User: The target is cytochrome b562 from Marinomonas, possibly a single domain of it. Where does this minibinder sit?

Target: MKKGLLTAAIISISCSSTVFAASCDDTKLHGYMENIKDEMRSMSSDVKSGDNESAAKRANTLITYFEKARSETPYKFTAENLQGNELKDQKAEFTKVVDDTIVVLKDLETALKSGNSSEVKKLLGAMGNQRKTGHSSFKANC

Starting binder: MTASEEIKDVRRLLAEEMEDWDGEDREFGEEILEAIDEQIRKAEELDRELARVGAGTPEGKELQAALEQATKSALLVIFLAVLMASFPQ

Predicted complex (target, then binder):
């Protein structure tokens, strides 16, 4: 009778290993980025086949995933065991980059609706600069 | 400026941005360049047809709408490739 309870306790200890099972692949942020990647492949296929209306609809889904990502913590911060003010500051910078990206996506949609190609090129340049910041500051390597 | 010329300009900017990409980011960028090249070819055909039928005709207005949608989709996909390369994976 008591040995069956020890087996249950071992299972409970295995459940406590969820801290170690929080690998990069298990994070919500990783999941949102995989969903974004899948949507981009589908959008690329829609563009290649000339289904531009379906491609445009996928943009709204992509914005939704970025909006979900803003509240998440990059795995790198967990892996480096960032704590206290350092964690707070790094998380605030990540959230700002995500929020700035969402603003650029909304401005891009507006520029596309108005046919403002000059603004589109300006926004692409701004996004390229943001990519360099994301690579140097907090890109989590899964 | 024609739609195909607009798409070509942004394609060039993506190709320049991709010069330091590797791994999955590079793979995505190359998939997107292939899709954009097909879109450019189709847009060139539609730009020629628009010039032939005239922008003021019912057929021309349909061609203009198709070209505008193609341009928006191509520019959006290029932006999303750059975005994907900018975030954790």
């Amino acid at each position: 009778m008591k040995k069956g309870l020890l087996t249950a306790a071992i299972i409970s200890i295995s459940c406590s290993s969820t801290v170690f099972a929080a690998s990069c692949d298990d994070t919500k942020l990783h999941g949102y980025m995989e969903n974004i990647k899948d949507e981009m492949r589908s959008m690329s296929s829609d563009v290649k086949s000339g289904d531009n209306e379906s491609a445009a609809k996928r943009a709204n889904t992509l914005i939704t995933y970025f909006e979900k990502a803003r509240s998440e913590t990059p795995y790198k911060f967990t892996a480096e065991n960032l704590q206290g003010n350092e964690l707070k500051d790094q998380k605030a910078e990540f959230t700002k980059v995500v929020d700035d990206t969402i603003v650029v996506l909304k401005d891009l949609e507006t520029a596309l609706k108005s046919g403002n190609s000059s603004e589109v090129k300006k926004l692409l340049g701004a996004m390229g600069n943001q990519r360099k910041t994301g690579h140097s500051s907090f890109k989590a390597n899964c | 400026m024609t739609a195909s010329e607009e798409i070509k300009d942004v394609r060039r900017l993506l190709a320049e941005e991709m010069e330091d990409w590797d791994g999955e980011d590079r793979e995505f960028g190359e998939e997107i360049l292939e899709a954009i090249d097909e879109q450019i070819r189709k847009a060139e055909e539609l730009d020629r047809e628009l010039a032939r039928v005239g922008a003021g005709t019912p057929e021309g207005k349909e061609l203009q709408a198709a070209l505008e949608q193609a341009t928006k989709s191509a520019l959006l996909v290029i932006f999303l490739a750059v975005l994907m390369a900018s975030f954790p994976q």

Advisor: It lies against the target's helices, with binder helix 3 covering a hydrophobic surface edged by polar and charged residues. All structures and outcomes here are computed rather than measured.

User: What does A35F+T71H do as a first step?

Advisor: Binder A35, in helix 2, touches target S44 and K48, while T71, in helix 3, has no stable partner. Predicted affinity rises sharply, making this the running best. F35 rests against target V47 and K48, and H71 stays free. Added nonpolar burial at 35 is the likelier cause, though neither change is tested alone.

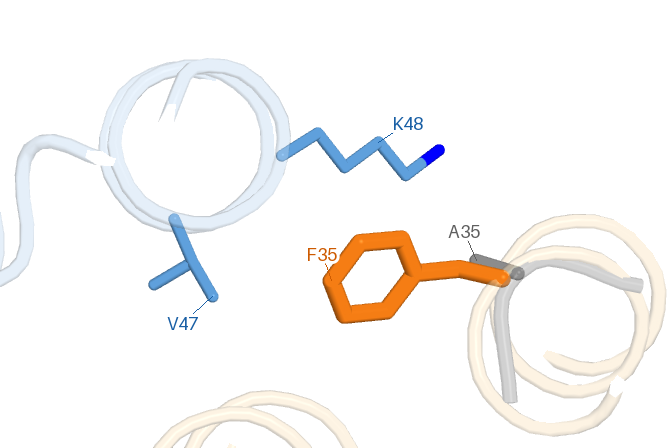
A35F near target V47 and K48, with the old binder overlaid on the new pose, the old side chain gray, the new orange and target residues blue. Here and below, any dashes link polar atoms that lie close in one sampled model; the text counts only contacts that most of the models share.

User: Building on that, what about S73L+L83Y?

Advisor: In helix 3, S73 hydrogen-bonds to target N52, and L83 touches target M40 and M127. The variant is expected to be a much weaker binder and is dropped. Its placement is too uncertain to assign contacts, but leucine cannot keep serine's side-chain bond, and tyrosine may crowd the site.

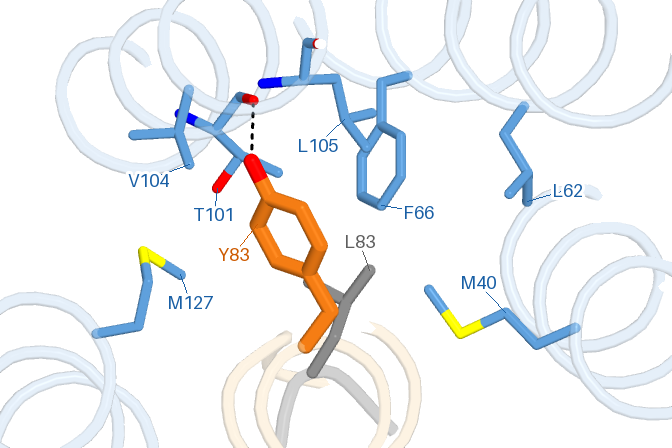
L83Y among target M40, L62, F66 and M127.

User: And L75Y+F79P?

Advisor: Also in helix 3, L75 meets target V120 and K121, and F79 covers a patch including target L105, L108 and L124. Predicted affinity hardly moves, so the running best stands. Y75 touches target S117 and V120, and P79 target L108 and V120. The contacts do not explain why a small, helix-disrupting proline is tolerated.

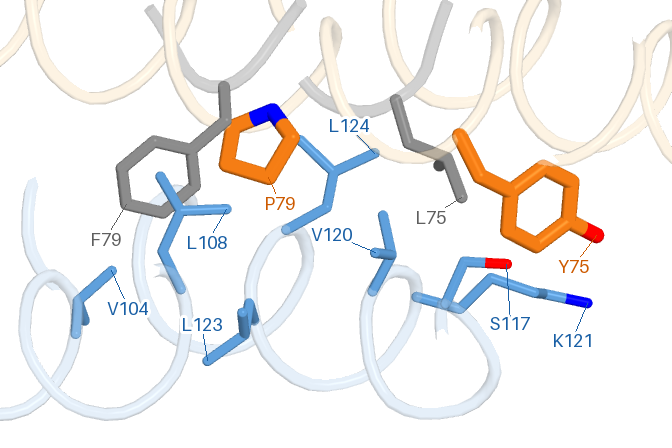
L75Y+F79P near target L108, S117 and V120.

User: How does E31Y+F79W fare?

Advisor: E31, in helix 2, forms salt bridges with target R41 and K48, and F79 occupies its hydrophobic patch. The pair is computed to be strongly unfavorable and is discarded. Y31 only grazes the target, while W79 retains target L105, L124 and M127. Lost charge pairing or an ill-fitting larger ring could be responsible.

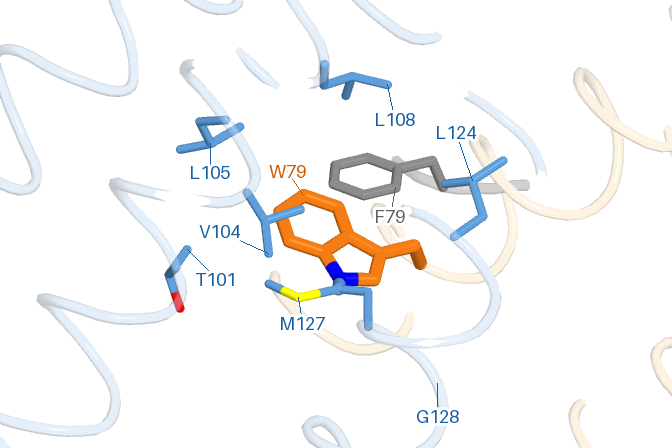
F79W beside target L105, L124 and M127.

User: What about L75R+L76N?

Advisor: L75 lies against target V120 and K121, and L76 against target V47. This step is expected to reduce affinity greatly, so both leucines stay. R75 keeps target V120 and N76 touches target V47 and L112, but binder S73 loses its hydrogen bond. Burying asparagine's amide against nonpolar groups may be costly.

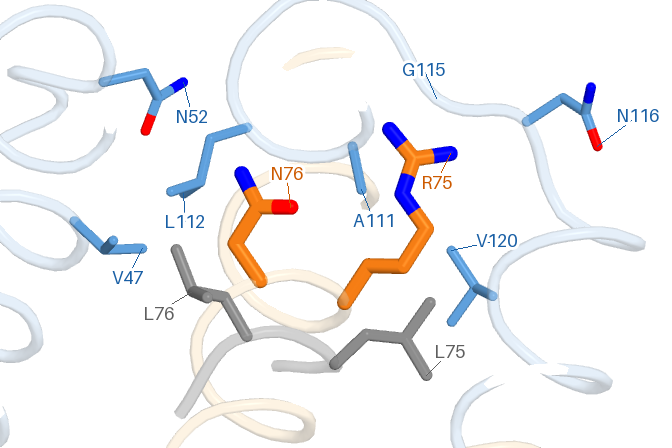
L75R+L76N near target V47, L112 and V120.

User: What happens with M84F+S86E?

Advisor: Late in helix 3, M84 contacts target K37 and M40, and S86 target R131. The step is computed to be roughly neutral and is not kept. F84 adds target R41, and E86 hydrogen-bonds to target Q130. These extra contacts may be too exposed to matter.

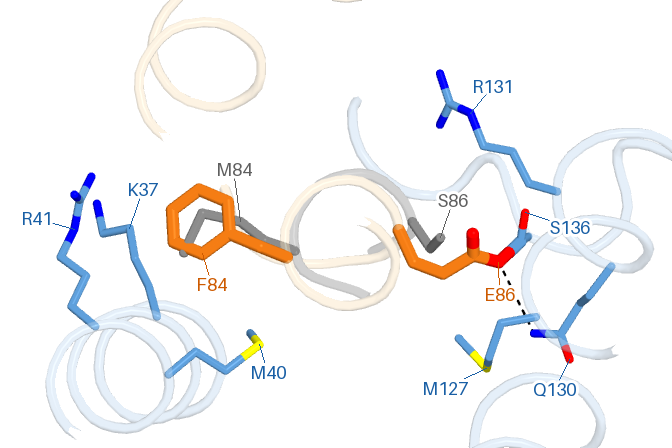
M84F+S86E near target K37, R41, Q130 and R131.

User: And E17Q+D47E?

Advisor: E17, in helix 1, skims target G128, R131 and K132, while D47, in helix 2, has no lasting contact. Predicted affinity is about level, and the running best holds. Q17 brushes target L124 and G128, and E47 stays free, so both positions seem peripheral in this pose.

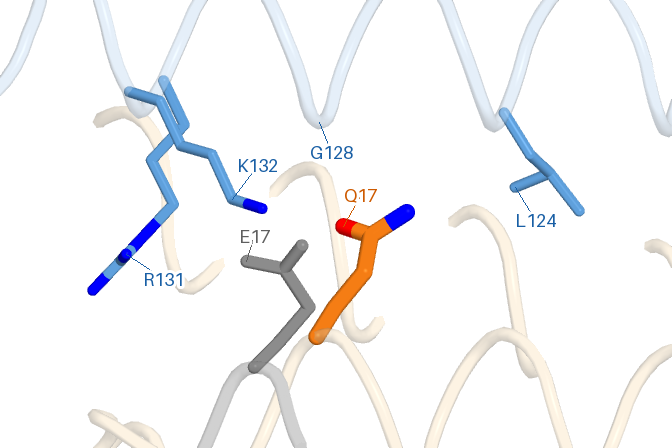
E17Q near target L124, G128 and R131.

User: What does F28Y+L80R do?

Advisor: F28, in helix 2, leans on target R41 and S44, and L80, in helix 3, on target M40, M43 and S44. Predicted affinity falls, and neither change is retained. Both new residues hydrogen-bond to target S44, and R80 also to the backbone of target M40. Those bonds may not repay placing a charge between methionines.

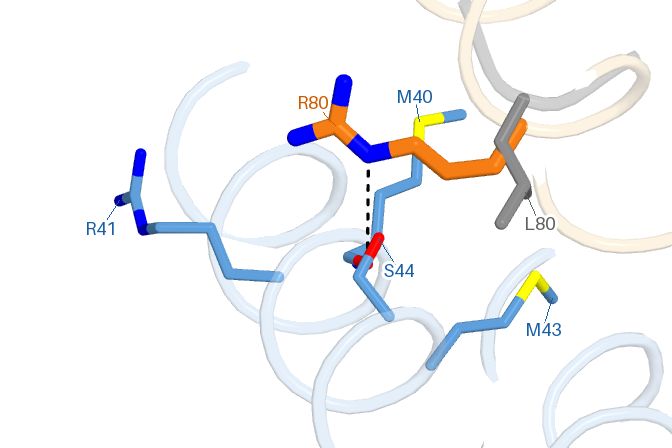
L80R beside target M40, M43 and S44.

User: How about D25E+L80F?

Advisor: D25, in helix 2, has no persistent partner, and L80 sits as before. A far weaker binder is expected, so the pair is dropped. E25 remains free, and F80 keeps only target M43, suggesting that a rigid ring fits this spot less well than leucine.

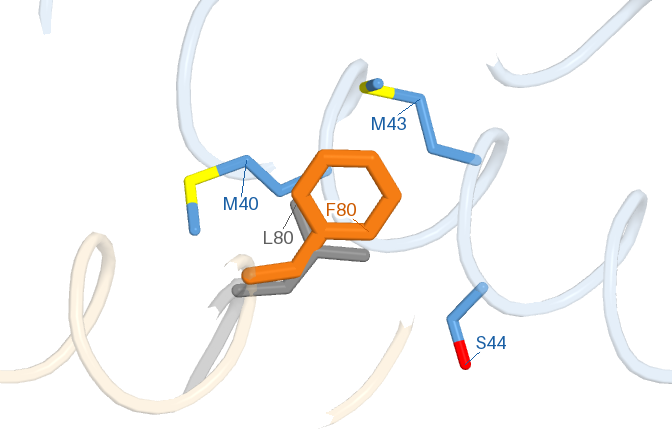
L80F beside target M40, M43 and S44.

User: And F35N+F79H?

Advisor: F35 covers target V47 and K48, and F79 the patch around target L108. Predicted affinity falls steeply, so both phenylalanines remain. N35 touches only target S44, while H79 keeps some packing and hydrogen-bonds to the target backbone at V120 and L124. Since proline is tolerated at 79, losing F35 may matter more, though burying histidine could also cost.

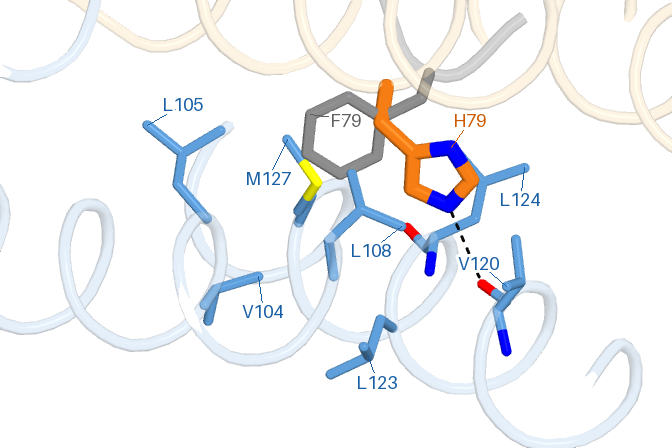
F79H among target L108, V120, L124 and M127.

User: What about L13K+F28E?

Advisor: L13, in helix 1, has no regular contact, and F28 touches target R41 and S44. The pair is expected to enhance affinity greatly and becomes the running best. The binder shifts: E28 is free, K13 lies along target K121 and L124, and binder D9, V10 and L14 join the interface. Recruiting helix 1 plausibly outweighs several lost salt bridges, though either change could drive the shift.

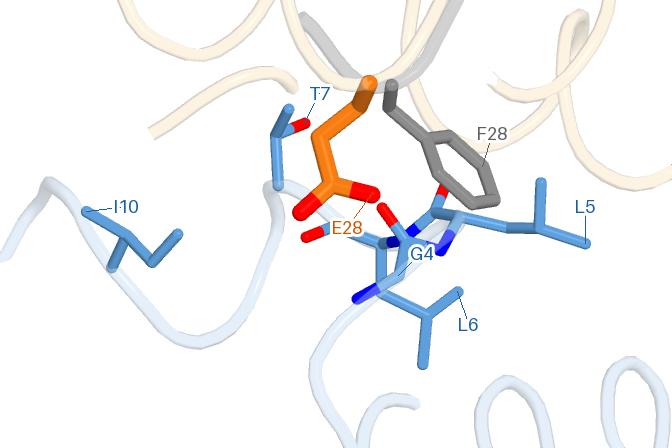
F28E with target G4, L5, L6, T7 and I10, the old binder overlaid on the new pose.

User: From there, what does K13M+S73A do?

Advisor: K13 meets target K121 and L124, and S73 hydrogen-bonds to target N52. This is computed to be highly unfavorable and is set aside. M13 keeps only target K121, A73 cannot form the bond, and binder V10, L14 and E17 lose packing. Loosening both helices probably explains the result.

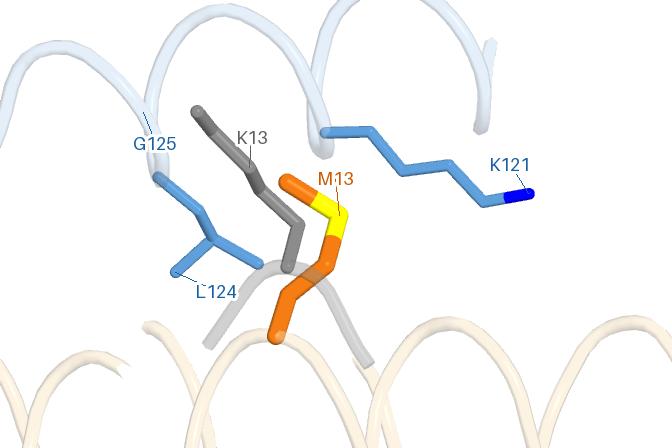
K13M near target K121, L124 and G125.

User: And E28F+L76A?

Advisor: E28 is free, while L76 now nestles among target M43, V47, N52, A55 and A56. The variant is expected to be a weaker binder and is not kept. The pose moves, F28 regains target R41 and S44, and A76 reaches only target V47. Alanine likely underfills that hollow.

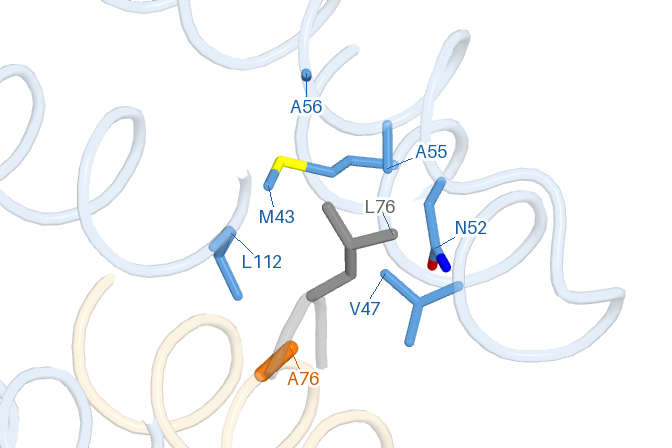
L76A among target M43, V47, N52, A55 and A56.

User: What about the combination K13M+L76A?

Advisor: K13 rests on target K121 and L124, and L76 fills the hollow beside target V47. Predicted affinity falls, leaving the running best in place. In a shifted pose, M13 holds only target L124 and A76 only target V47, and binder D9 loses its salt bridge to target K121. Either change could contribute.

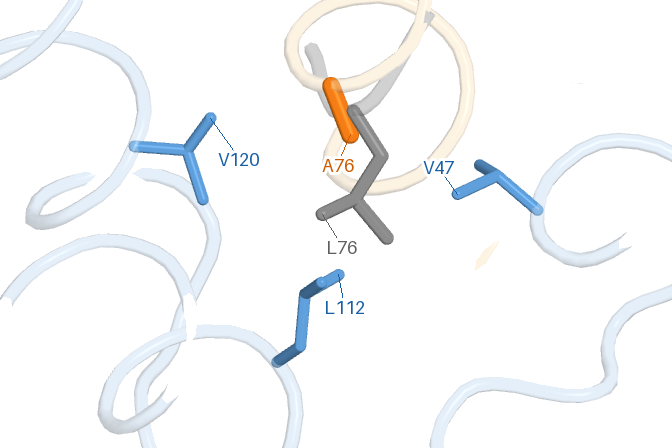
L76A near target V47, L112 and V120, the old binder overlaid on the new pose.

User: How does W21F+S73A fare?

Advisor: W21, in a loop, touches target R131, and S73 bonds to target N52. The step is expected to reduce affinity and is discarded. F21 preserves its contact, but A73 merely grazes target V47, and helix 1 loses packing as the binder moves. The missing hydrogen bond is a plausible cause.

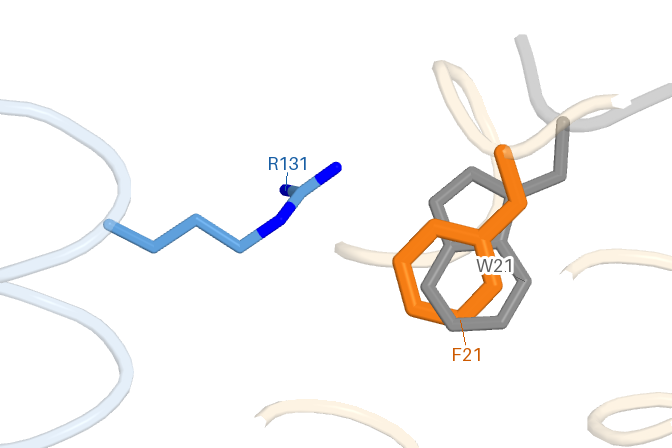
W21F beside target R131, the old binder overlaid on the new pose.

User: And L75A+I78A?

Advisor: In helix 3, L75 covers target L112, G115 and V120, and I78 target V120 and L124. The pair is computed to be unfavorable and is dropped. The pose shifts, A75 scarcely reaches target V120, and A78 loses contact. Alanines seem too short to cover this surface.

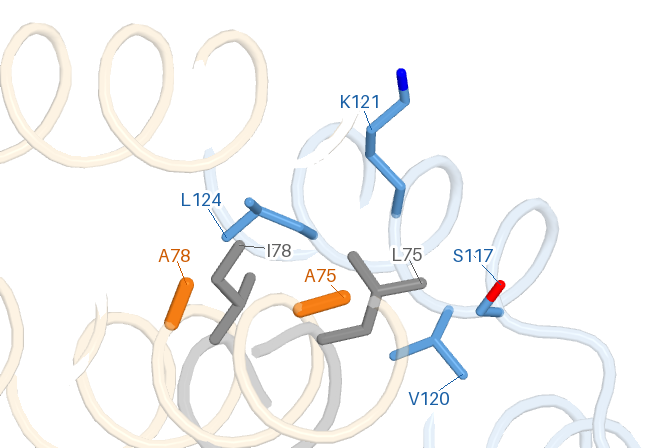
L75A+I78A near target V120 and L124, the old binder overlaid on the new pose.

User: What happens with E28K+L76R?

Advisor: E28 has no stable partner, and L76 sits between target V47, A55 and their neighbors. Predicted affinity is essentially unchanged, as is the running best. K28 stays free, while R76 keeps most of the packing and forms a salt bridge with target E109. That may offset hydrogen bonds lost by binder Q69 and H71.

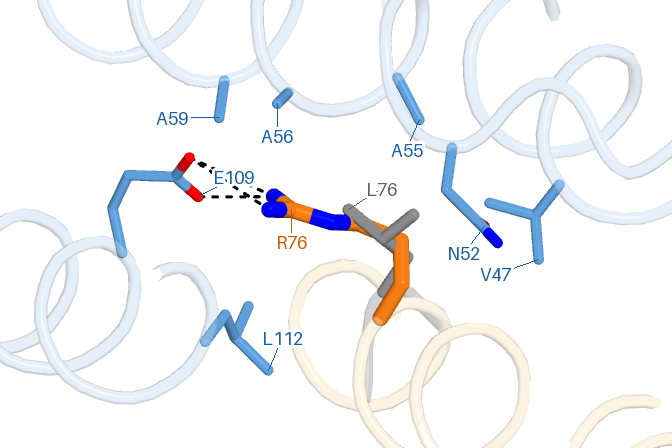
L76R among target V47, A55, A56 and E109.

User: What about L14N+L76F?

Advisor: L14, in helix 1, touches target L124, and L76 occupies the same hollow. A much weaker binder is expected, so neither change stays. F76 keeps similar packing, but N14 only brushes target L124, and helix 1 loses contacts as the pose shifts. The lost hydrophobic anchor or the ring's bulk may displace it.

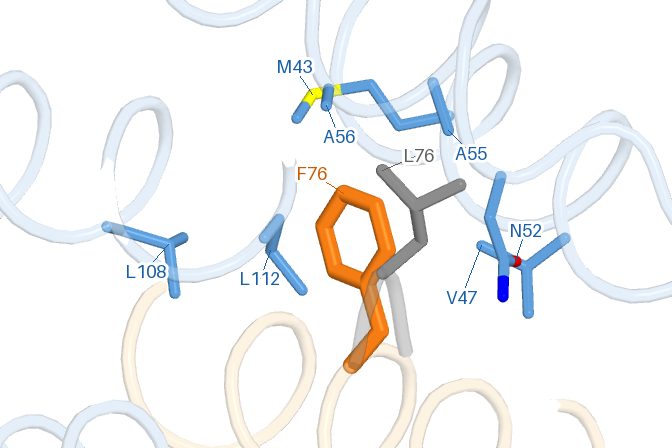
L76F among target M43, V47, A55 and L112.

User: Which design is best overall?

Advisor: It carries L13K+F28E+A35F+T71H, has a confidently modelled interface, and is expected to be a far stronger binder than the start.

Its sequence: MTASEEIKDVRRKLAEEMEDWDGEDREEGEEILEFIDEQIRKAEELDRELARVGAGTPEGKELQAALEQAHKSALLVIFLAVLMASFPQ

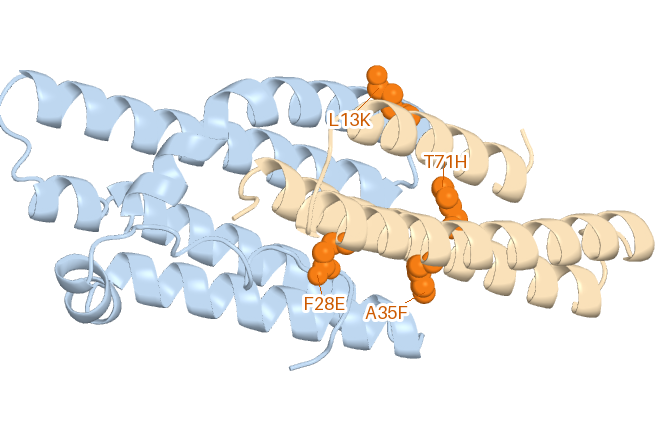
The whole final complex, with the target pale blue, the binder pale orange and side chains that differ from the start as orange spheres.

User: What does this target want from a binder?

Advisor: The predictions favor a hydrophobic face on helix 3: L75 and I78 over target V120, L76 beside target V47, F79 against target L108, and L80 and L83 by target M40. Around it, they favor serine at 73 to hydrogen-bond with target N52, phenylalanine at 35, and K13 and L14 against target L124. Binder position 28 appears to accept either charge.

Because changes come in pairs, single-position lessons remain inferences. Proline at 79 and arginine at 76 are tolerated without predicted gain. The predictions disfavor designs with alanine at 73, 75, 76 or 78, asparagine at 14, 35 or 76, methionine at 13, or larger residues at 79, 80 or 83. New hydrogen bonds alone do not appear to compensate for disturbed hydrophobic packing.